# Reshaping a minibinder against a Streptomyces peptidoglycan-binding protein

The starting design is a 92-residue helical minibinder that lays its third and fourth helices against a peptidoglycan-binding protein from an unclassified Streptomyces. All structures and binding outcomes here come from computation, and none has been measured.

Target sequence, possibly a single domain: MNTGSADRNTIGLGSTGPEVEDLQQRLGQLYLYLGSADGIFTRDVQVALSRFQKARNIPEELGTYGPMTRGALVAETDSSDRDSYAQAAPRGRNR

Starting binder: SLAERLLRELKRAVEELEEKGDGIDVEEVRRIFELAVLLAKIAIKNGDKKLLREVVDEFHEFLDIVKKQNPKLSEDIFEDFIRRLREIRREQ

The two are predicted to dock like this:
Amino acid sequence: MNTGSADRNTIGLGSTGPEVEDLQQRLGQLYLYLGSADGIFTRDVQVALSRFQKARNIPEELGTYGPMTRGALVAETDSSDRDSYAQAAPRGRNR
Amino acid sequence: SLAERLLRELKRAVEELEEKGDGIDVEEVRRIFELAVLLAKIAIKNGDKKLLREVVDEFHEFLDIVKKQNPKLSEDIFEDFIRRLREIRREQ
């Protein structure tokens, strides 16, 4: 078993975690991802990411969140912007 | 409904642009862009996430067609679309 480095360093279809949630929120700010920012890298996230990469002519593997893609996406978006169409997982707010 | 008719019109226009192949007409590109923005506006104002997703899906098919012949124009159209949608949200 790896010490976990390979799985944690690769962000793509099937990945989970807070970096995926951040990615979803940023893609939502660009109207590319319209689902929930739930930290699960689904096919919908993959399509949205591929569209960003194509629209910006990023020379990285489509659908994989590589360093050039990350740099470009972060440059166009805010980490705390809450006006995106991506939304957090259900909060259970109205008891 | 009006939104359904406009969406069908958008899909037809994108299909026709693709069928022409080379020689993309700037006036057709402009018309498709404005139709996509109109539909996105309807979707955003109505909170219609399904319609917005369909418009965005078709818009990106349109961008793929433009990119094959003019990557710079495709990039500019994408940037303009995002700017227009942000403006629509601020007007709510």

On helix 3, binder R53, D57 and D64 form salt bridges with target D44, R51 and K54, respectively. On helix 4, binder F78, I82 and L85 cover a largely hydrophobic patch around target L30, Y31 and L32. Each mutant is built from and compared with the current lead, initially this design.

## L52M, H60E and E79D

Problem: What do L52M, H60E and E79D do together?

Solution: The mutant ranks far lower and has no reliable pose. In the lead, binder L52 rests on target L34 and Y85, H60 lies against target R51, and E79 grazes target R56. Glutamate might seem a natural partner for R51, but without a pose that pairing cannot be assessed.

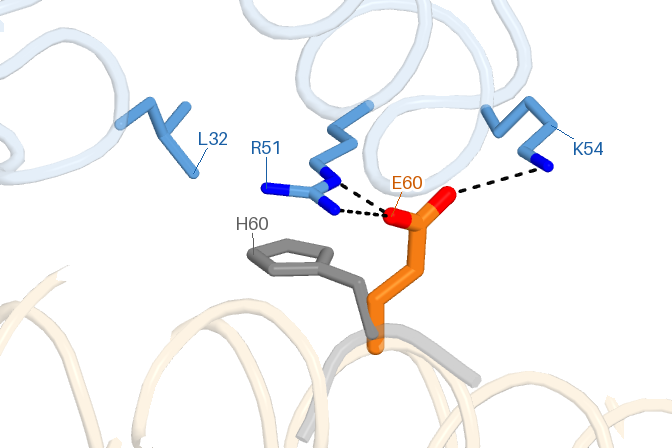
H60E near target L32, R51 and K54, with the old side chain gray, the new one orange and target residues blue. Throughout, dashed lines are the polar contacts of just the one model drawn; some don't hold up in repeat predictions, and the text doesn't count them.

## L52I and I82F

Problem: How do the hydrophobic swaps L52I and I82F fare?

Solution: They are predicted to impair binding severely, leaving the binder's placement uncertain. Binder I82 originally nestles against target L30 and Y31. Both swaps keep a nonpolar side chain, so shape may matter at one or both sites.

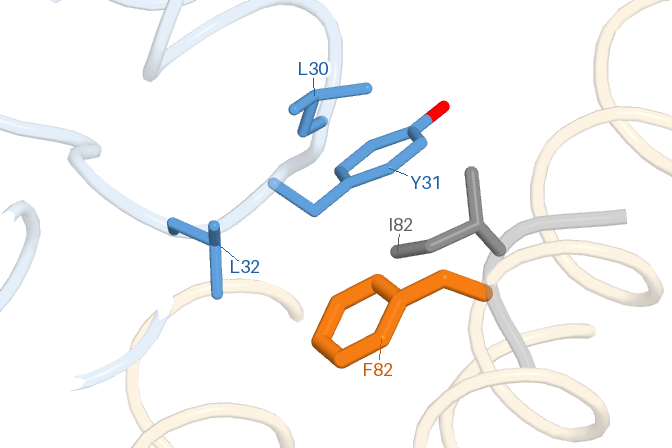
I82F beside target L30, Y31 and L32.

## K67R, E79F and L85P

Problem: What happens with K67R, E79F and L85P?

Solution: This mutant ranks much lower. Binder R67 keeps the lysine's hydrogen bond to the target K54 backbone but loses the one to target N57. Binder F79 settles against target R56 and E76, P85 still touches target Y31, and binder I44 and F78 pick up contacts. These interactions do not explain the drop, though proline may disturb helix 4.

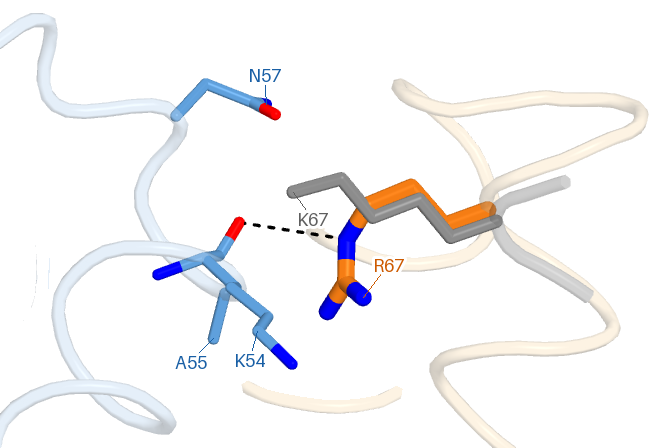
K67R with target K54, A55 and N57.

## L52D and E75S

Problem: How does the binder respond to L52D and E75S?

Solution: Predicted binding suffers badly, and no dependable pose emerges. Aspartate puts a charge where binder L52 meets target L34 and Y85, while serine shortens a residue that only brushes target A55, R56 and N57. Neither effect is isolated.

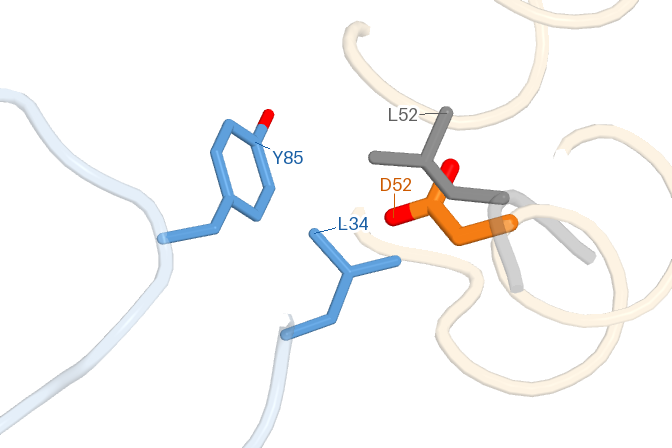
L52D overlaid on the earlier pose, near target L34 and Y85.

## L52F, H60Y and I82V

Problem: What comes of combining L52F, H60Y and I82V?

Solution: The combination ranks far below the lead, with its position unresolved. Larger rings at binder positions 52 and 60 could crowd target L34 and R51, and valine offers less surface to target L30 and Y31. Any of these could contribute.

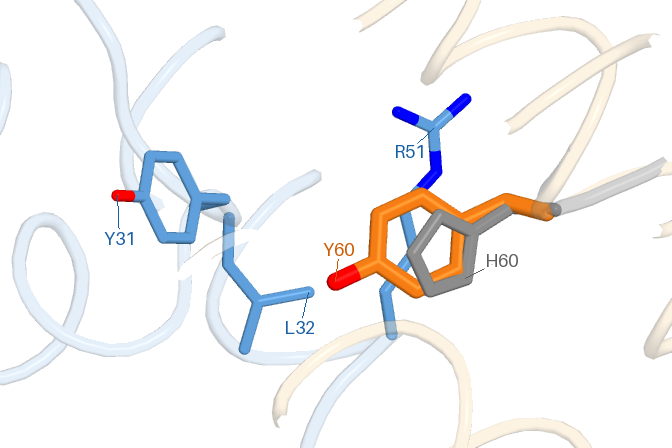
H60Y placed on the earlier pose, with target Y31, L32 and R51.

## L52M and I82M

Problem: What is the effect of two methionines, L52M and I82M?

Solution: They are predicted to impair binding greatly, and the model finds no convincing arrangement. Flexible, unbranched methionine may not reproduce the fit of the original side chains against target L34 or L30 and Y31.

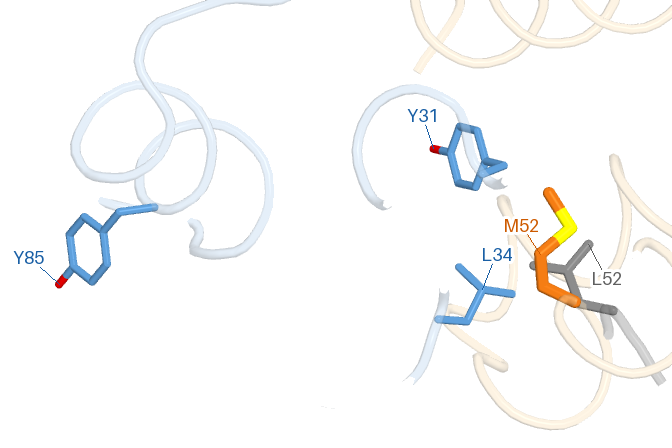
L52M alongside target Y31, L34 and Y85.

## E79Q and L85I

Problem: Where do E79Q and L85I leave the design?

Solution: It ranks far lower, without a trustworthy pose. Glutamine removes a negative charge near target R56, and isoleucine moves the branch point of the side chain touching target Y31. The original contacts do not explain so large a drop.

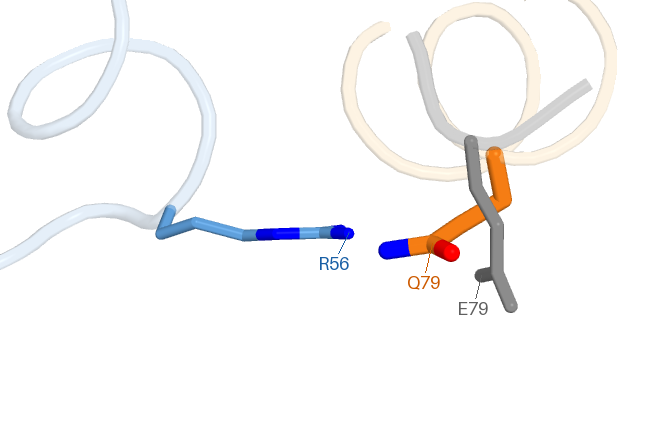
E79Q superimposed on the earlier pose, beside target R56.

## L52M, D64N and E75L

Problem: How does the trio L52M, D64N and E75L compare?

Solution: It falls well behind, again with no settled pose. Asparagine lacks the charge behind binder D64's salt bridge to target K54, and leucine is nonpolar beside target R56 and N57. L52M also appears in other poorly ranked mutants, so the blame cannot be divided.

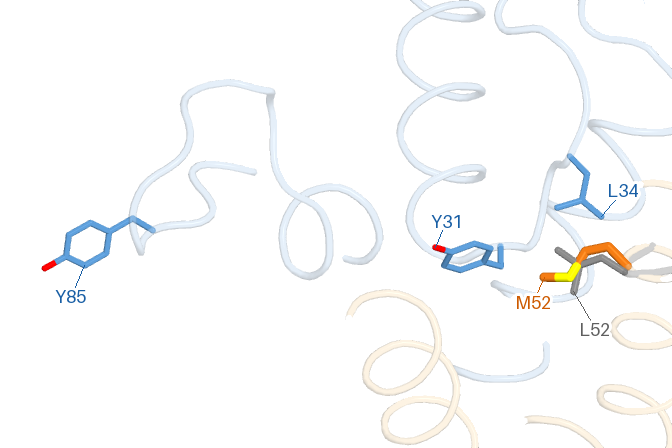
L52M near target Y31, L34 and Y85.

## L52Y, D57K and E79A

Problem: What follows from L52Y, D57K and E79A?

Solution: The swaps are predicted to impair binding sharply, and placement is unreliable. Lysine turns target R51's acidic partner into a like charge, a plausible penalty. However, tyrosine also adds bulk near target L34, and alanine removes an acid near target R56.

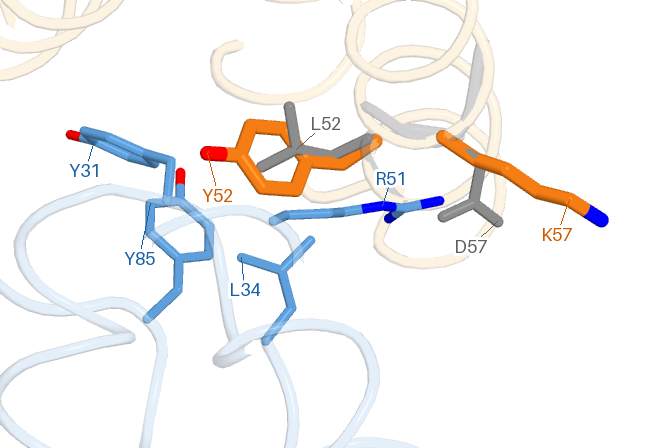
L52Y and D57K mapped onto the earlier pose, with target Y31, L34, R51 and Y85.

## D64R and I82R

Problem: What do two arginines, D64R and I82R, do?

Solution: The mutant ranks far lower. Binder R64 loses the bridge to target K54, and R82 merely skims target Q29, Y31 and E76. The binder shifts: H60 and K67 lose their contacts, while V56, F78 and R86 find new ones. Positive charge probably suits neither a lysine neighbor nor a hydrophobic patch.

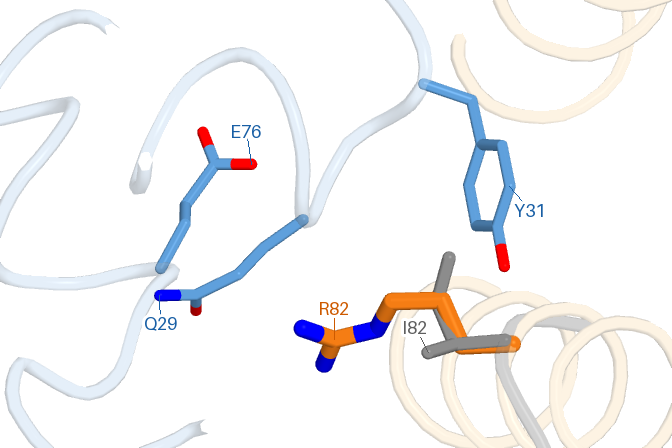
I82R with the old binder overlaid on the new pose, near target Q29, Y31 and E76.

## E75L, F78Y and L85V

Problem: How do E75L, F78Y and L85V play out?

Solution: Predicted binding is much poorer, with no credible pose. Binder F78 originally sits against target L32, A55 and R56, where an added hydroxyl may be hard to accommodate. Valine may also reach target Y31 less well, and leucine's contribution is unknown.

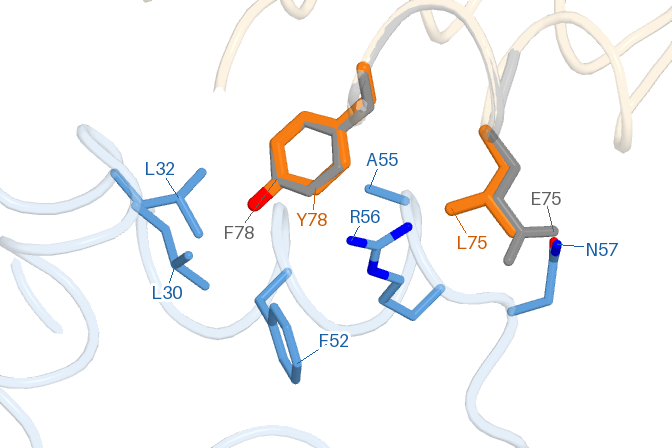
F78Y and E75L on the earlier pose, with target L30, L32, F52, A55, R56 and N57.

## E28D and K67R

Problem: What does pairing E28D with K67R do?

Solution: This mutant ranks higher and becomes the current lead. Binder residue 28, on helix 2, has no persistent target contact before or after. Binder R67 gives up the hydrogen bond to target N57 but keeps the one to target K54's backbone, and lies against K54 despite their like charges. That packing may help, though the contacts do not clearly explain the gain. K67R's earlier setback may therefore reflect its companion swaps.

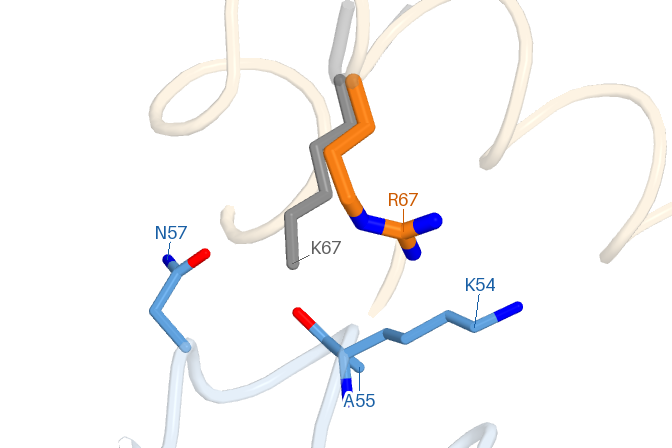
K67R next to target K54, A55 and N57.

## R53Q and E75S

Problem: How do R53Q and E75S affect the lead?

Solution: They are predicted to improve binding, and both carry forward. Binder Q53 trades the salt bridge with target D44 for packing on target L34. Binder S75 replaces glutamate's glancing contact with hydrogen bonds to the target A55 backbone and to R56, which its own backbone also engages. A small hydroxyl seems to suit this helix end, although the swaps share the credit. The result also casts suspicion on L52D, serine's earlier companion.

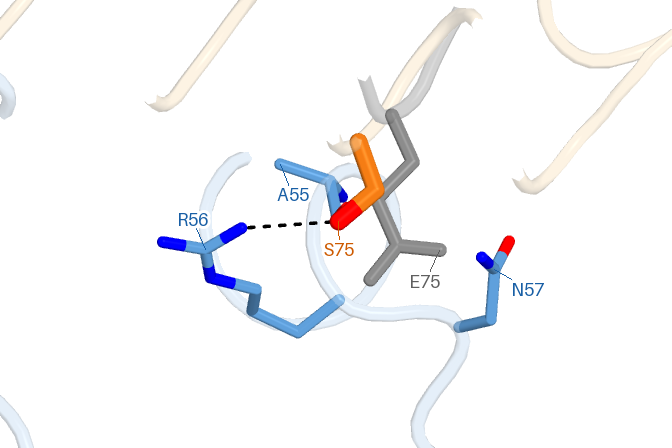
E75S with target A55, R56 and N57.

## L85I, R86D and R89L

Problem: What is the outcome of L85I, R86D and R89L?

Solution: The mutant ranks far lower and cannot be placed reliably. In the current lead, binder L85 touches target Y31, R86 hydrogen-bonds to the target Q29 backbone, and R89 now rests on target R91. Aspartate cannot replace arginine as a donor to a backbone carbonyl, which may be part of the cost.

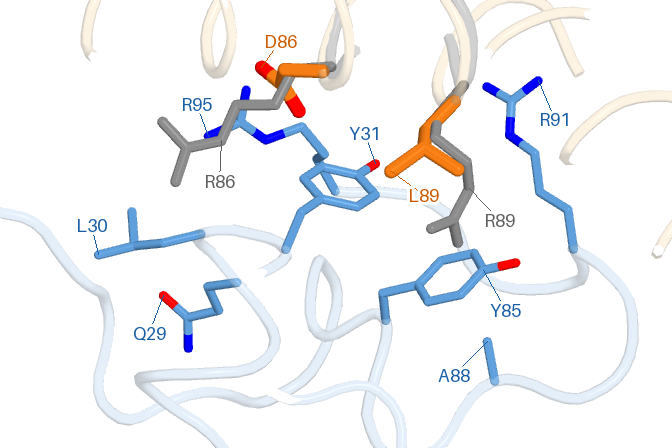
R89L and R86D laid over the earlier pose, with target Q29, L30, Y31, Y85, A88, R91 and R95.

## S75L and R89H

Problem: What changes with S75L and R89H?

Solution: The pair is predicted to impair binding. Binder L75 leans on target R56 but loses serine's hydrogen bonds. Binder H89 exchanges contact with target R91 for a hydrogen bond to target Y31. The lost bonds at position 75 plausibly outweigh that addition.

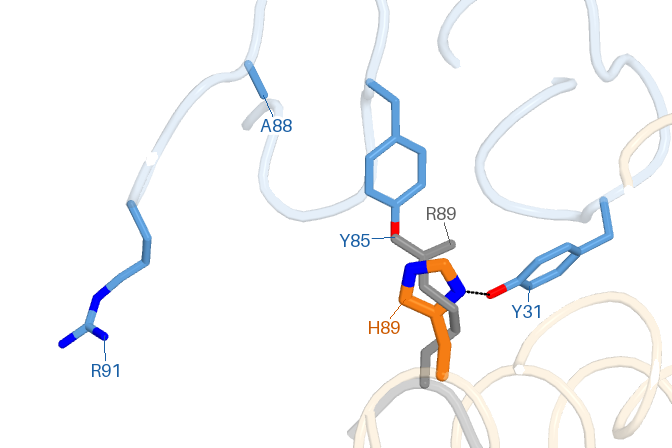
R89H near target Y31, Y85, A88 and R91.

## V56I, E79S and R89K

Problem: How do V56I, E79S and R89K perform together?

Solution: The mutant ranks higher and takes over as the current lead. Binder V56 only grazes target Y31 and R51, whereas the larger I56 packs against target Y31 and L34. Binder S79 turns a faint contact with target R56 into a hydrogen bond. Binder K89 leaves target R91 and just brushes Y31. Fuller packing and the new bond are likely contributors, though no swap is isolated.

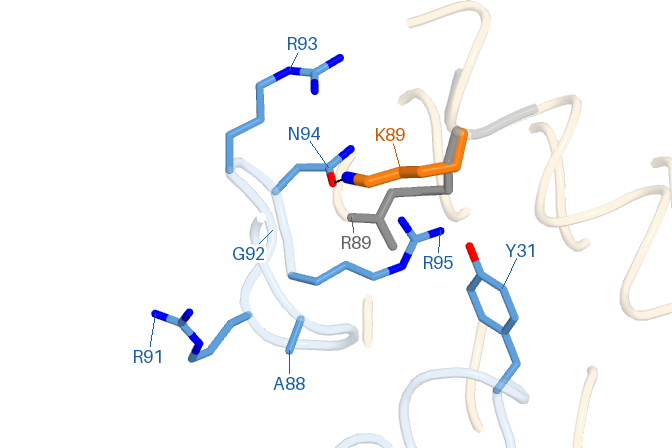
R89K with target Y31, A88, R91, G92, R93, N94 and R95.

## F78W and I82Q

Problem: What do F78W and I82Q bring?

Solution: They rank lower, leaving the lead unchanged. Binder W78 keeps target L32 and A55 but loses R56. Binder Q82 retains contact with target L30 and hydrogen-bonds to its backbone, but loses Y31. The added bond apparently does not make up for the lost packing.

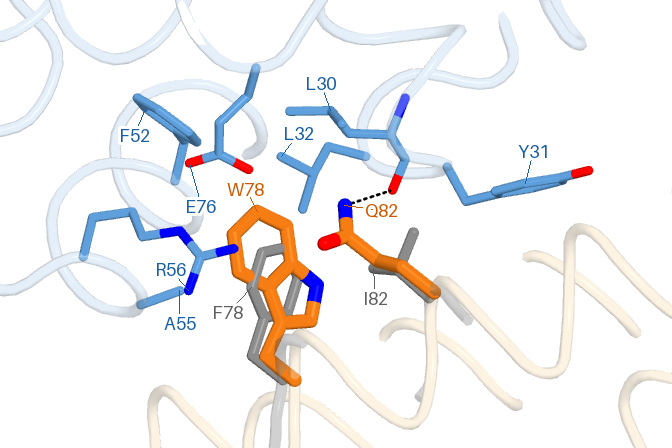
F78W and I82Q among target L30, Y31, L32, F52, A55, R56 and E76.

## The final design

The best design carries E28D, R53Q, V56I, K67R, E75S, E79S and R89K. It ranks far higher than the start, with a confidently predicted interface.

Final binder: SLAERLLRELKRAVEELEEKGDGIDVEDVRRIFELAVLLAKIAIKNGDKKLLQEVIDEFHEFLDIVRKQNPKLSSDIFSDFIRRLREIKREQ

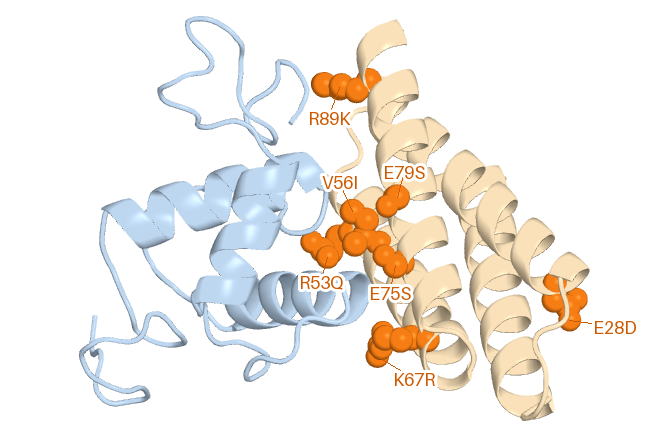
The final complex, with the target pale blue, the binder pale orange and side chains that differ from the start as orange spheres.

## What this target wants

The predictions favor close packing around target L30, Y31, L32 and L34, supplied by binder L52, I56, F78, I82 and L85, with K49 and Q53 also covering L34. Every mutant altering L52, F78, I82 or L85 ranks lower, even with conservative swaps, though each contains other changes too.

Around that core, they favor acids at binder 57 and 64 facing target R51 and K54, with H60 and R67 resting against those same residues. Small hydroxyl side chains at binder 75 and 79 appear to suit target R56, and binder R86 provides a hydrogen bond to the target Q29 backbone.

The modelled results argue against reversing those acids, putting charged or polar residues at binder 52 or 82, enlarging F78, using leucine at 75, or introducing proline into helix 4.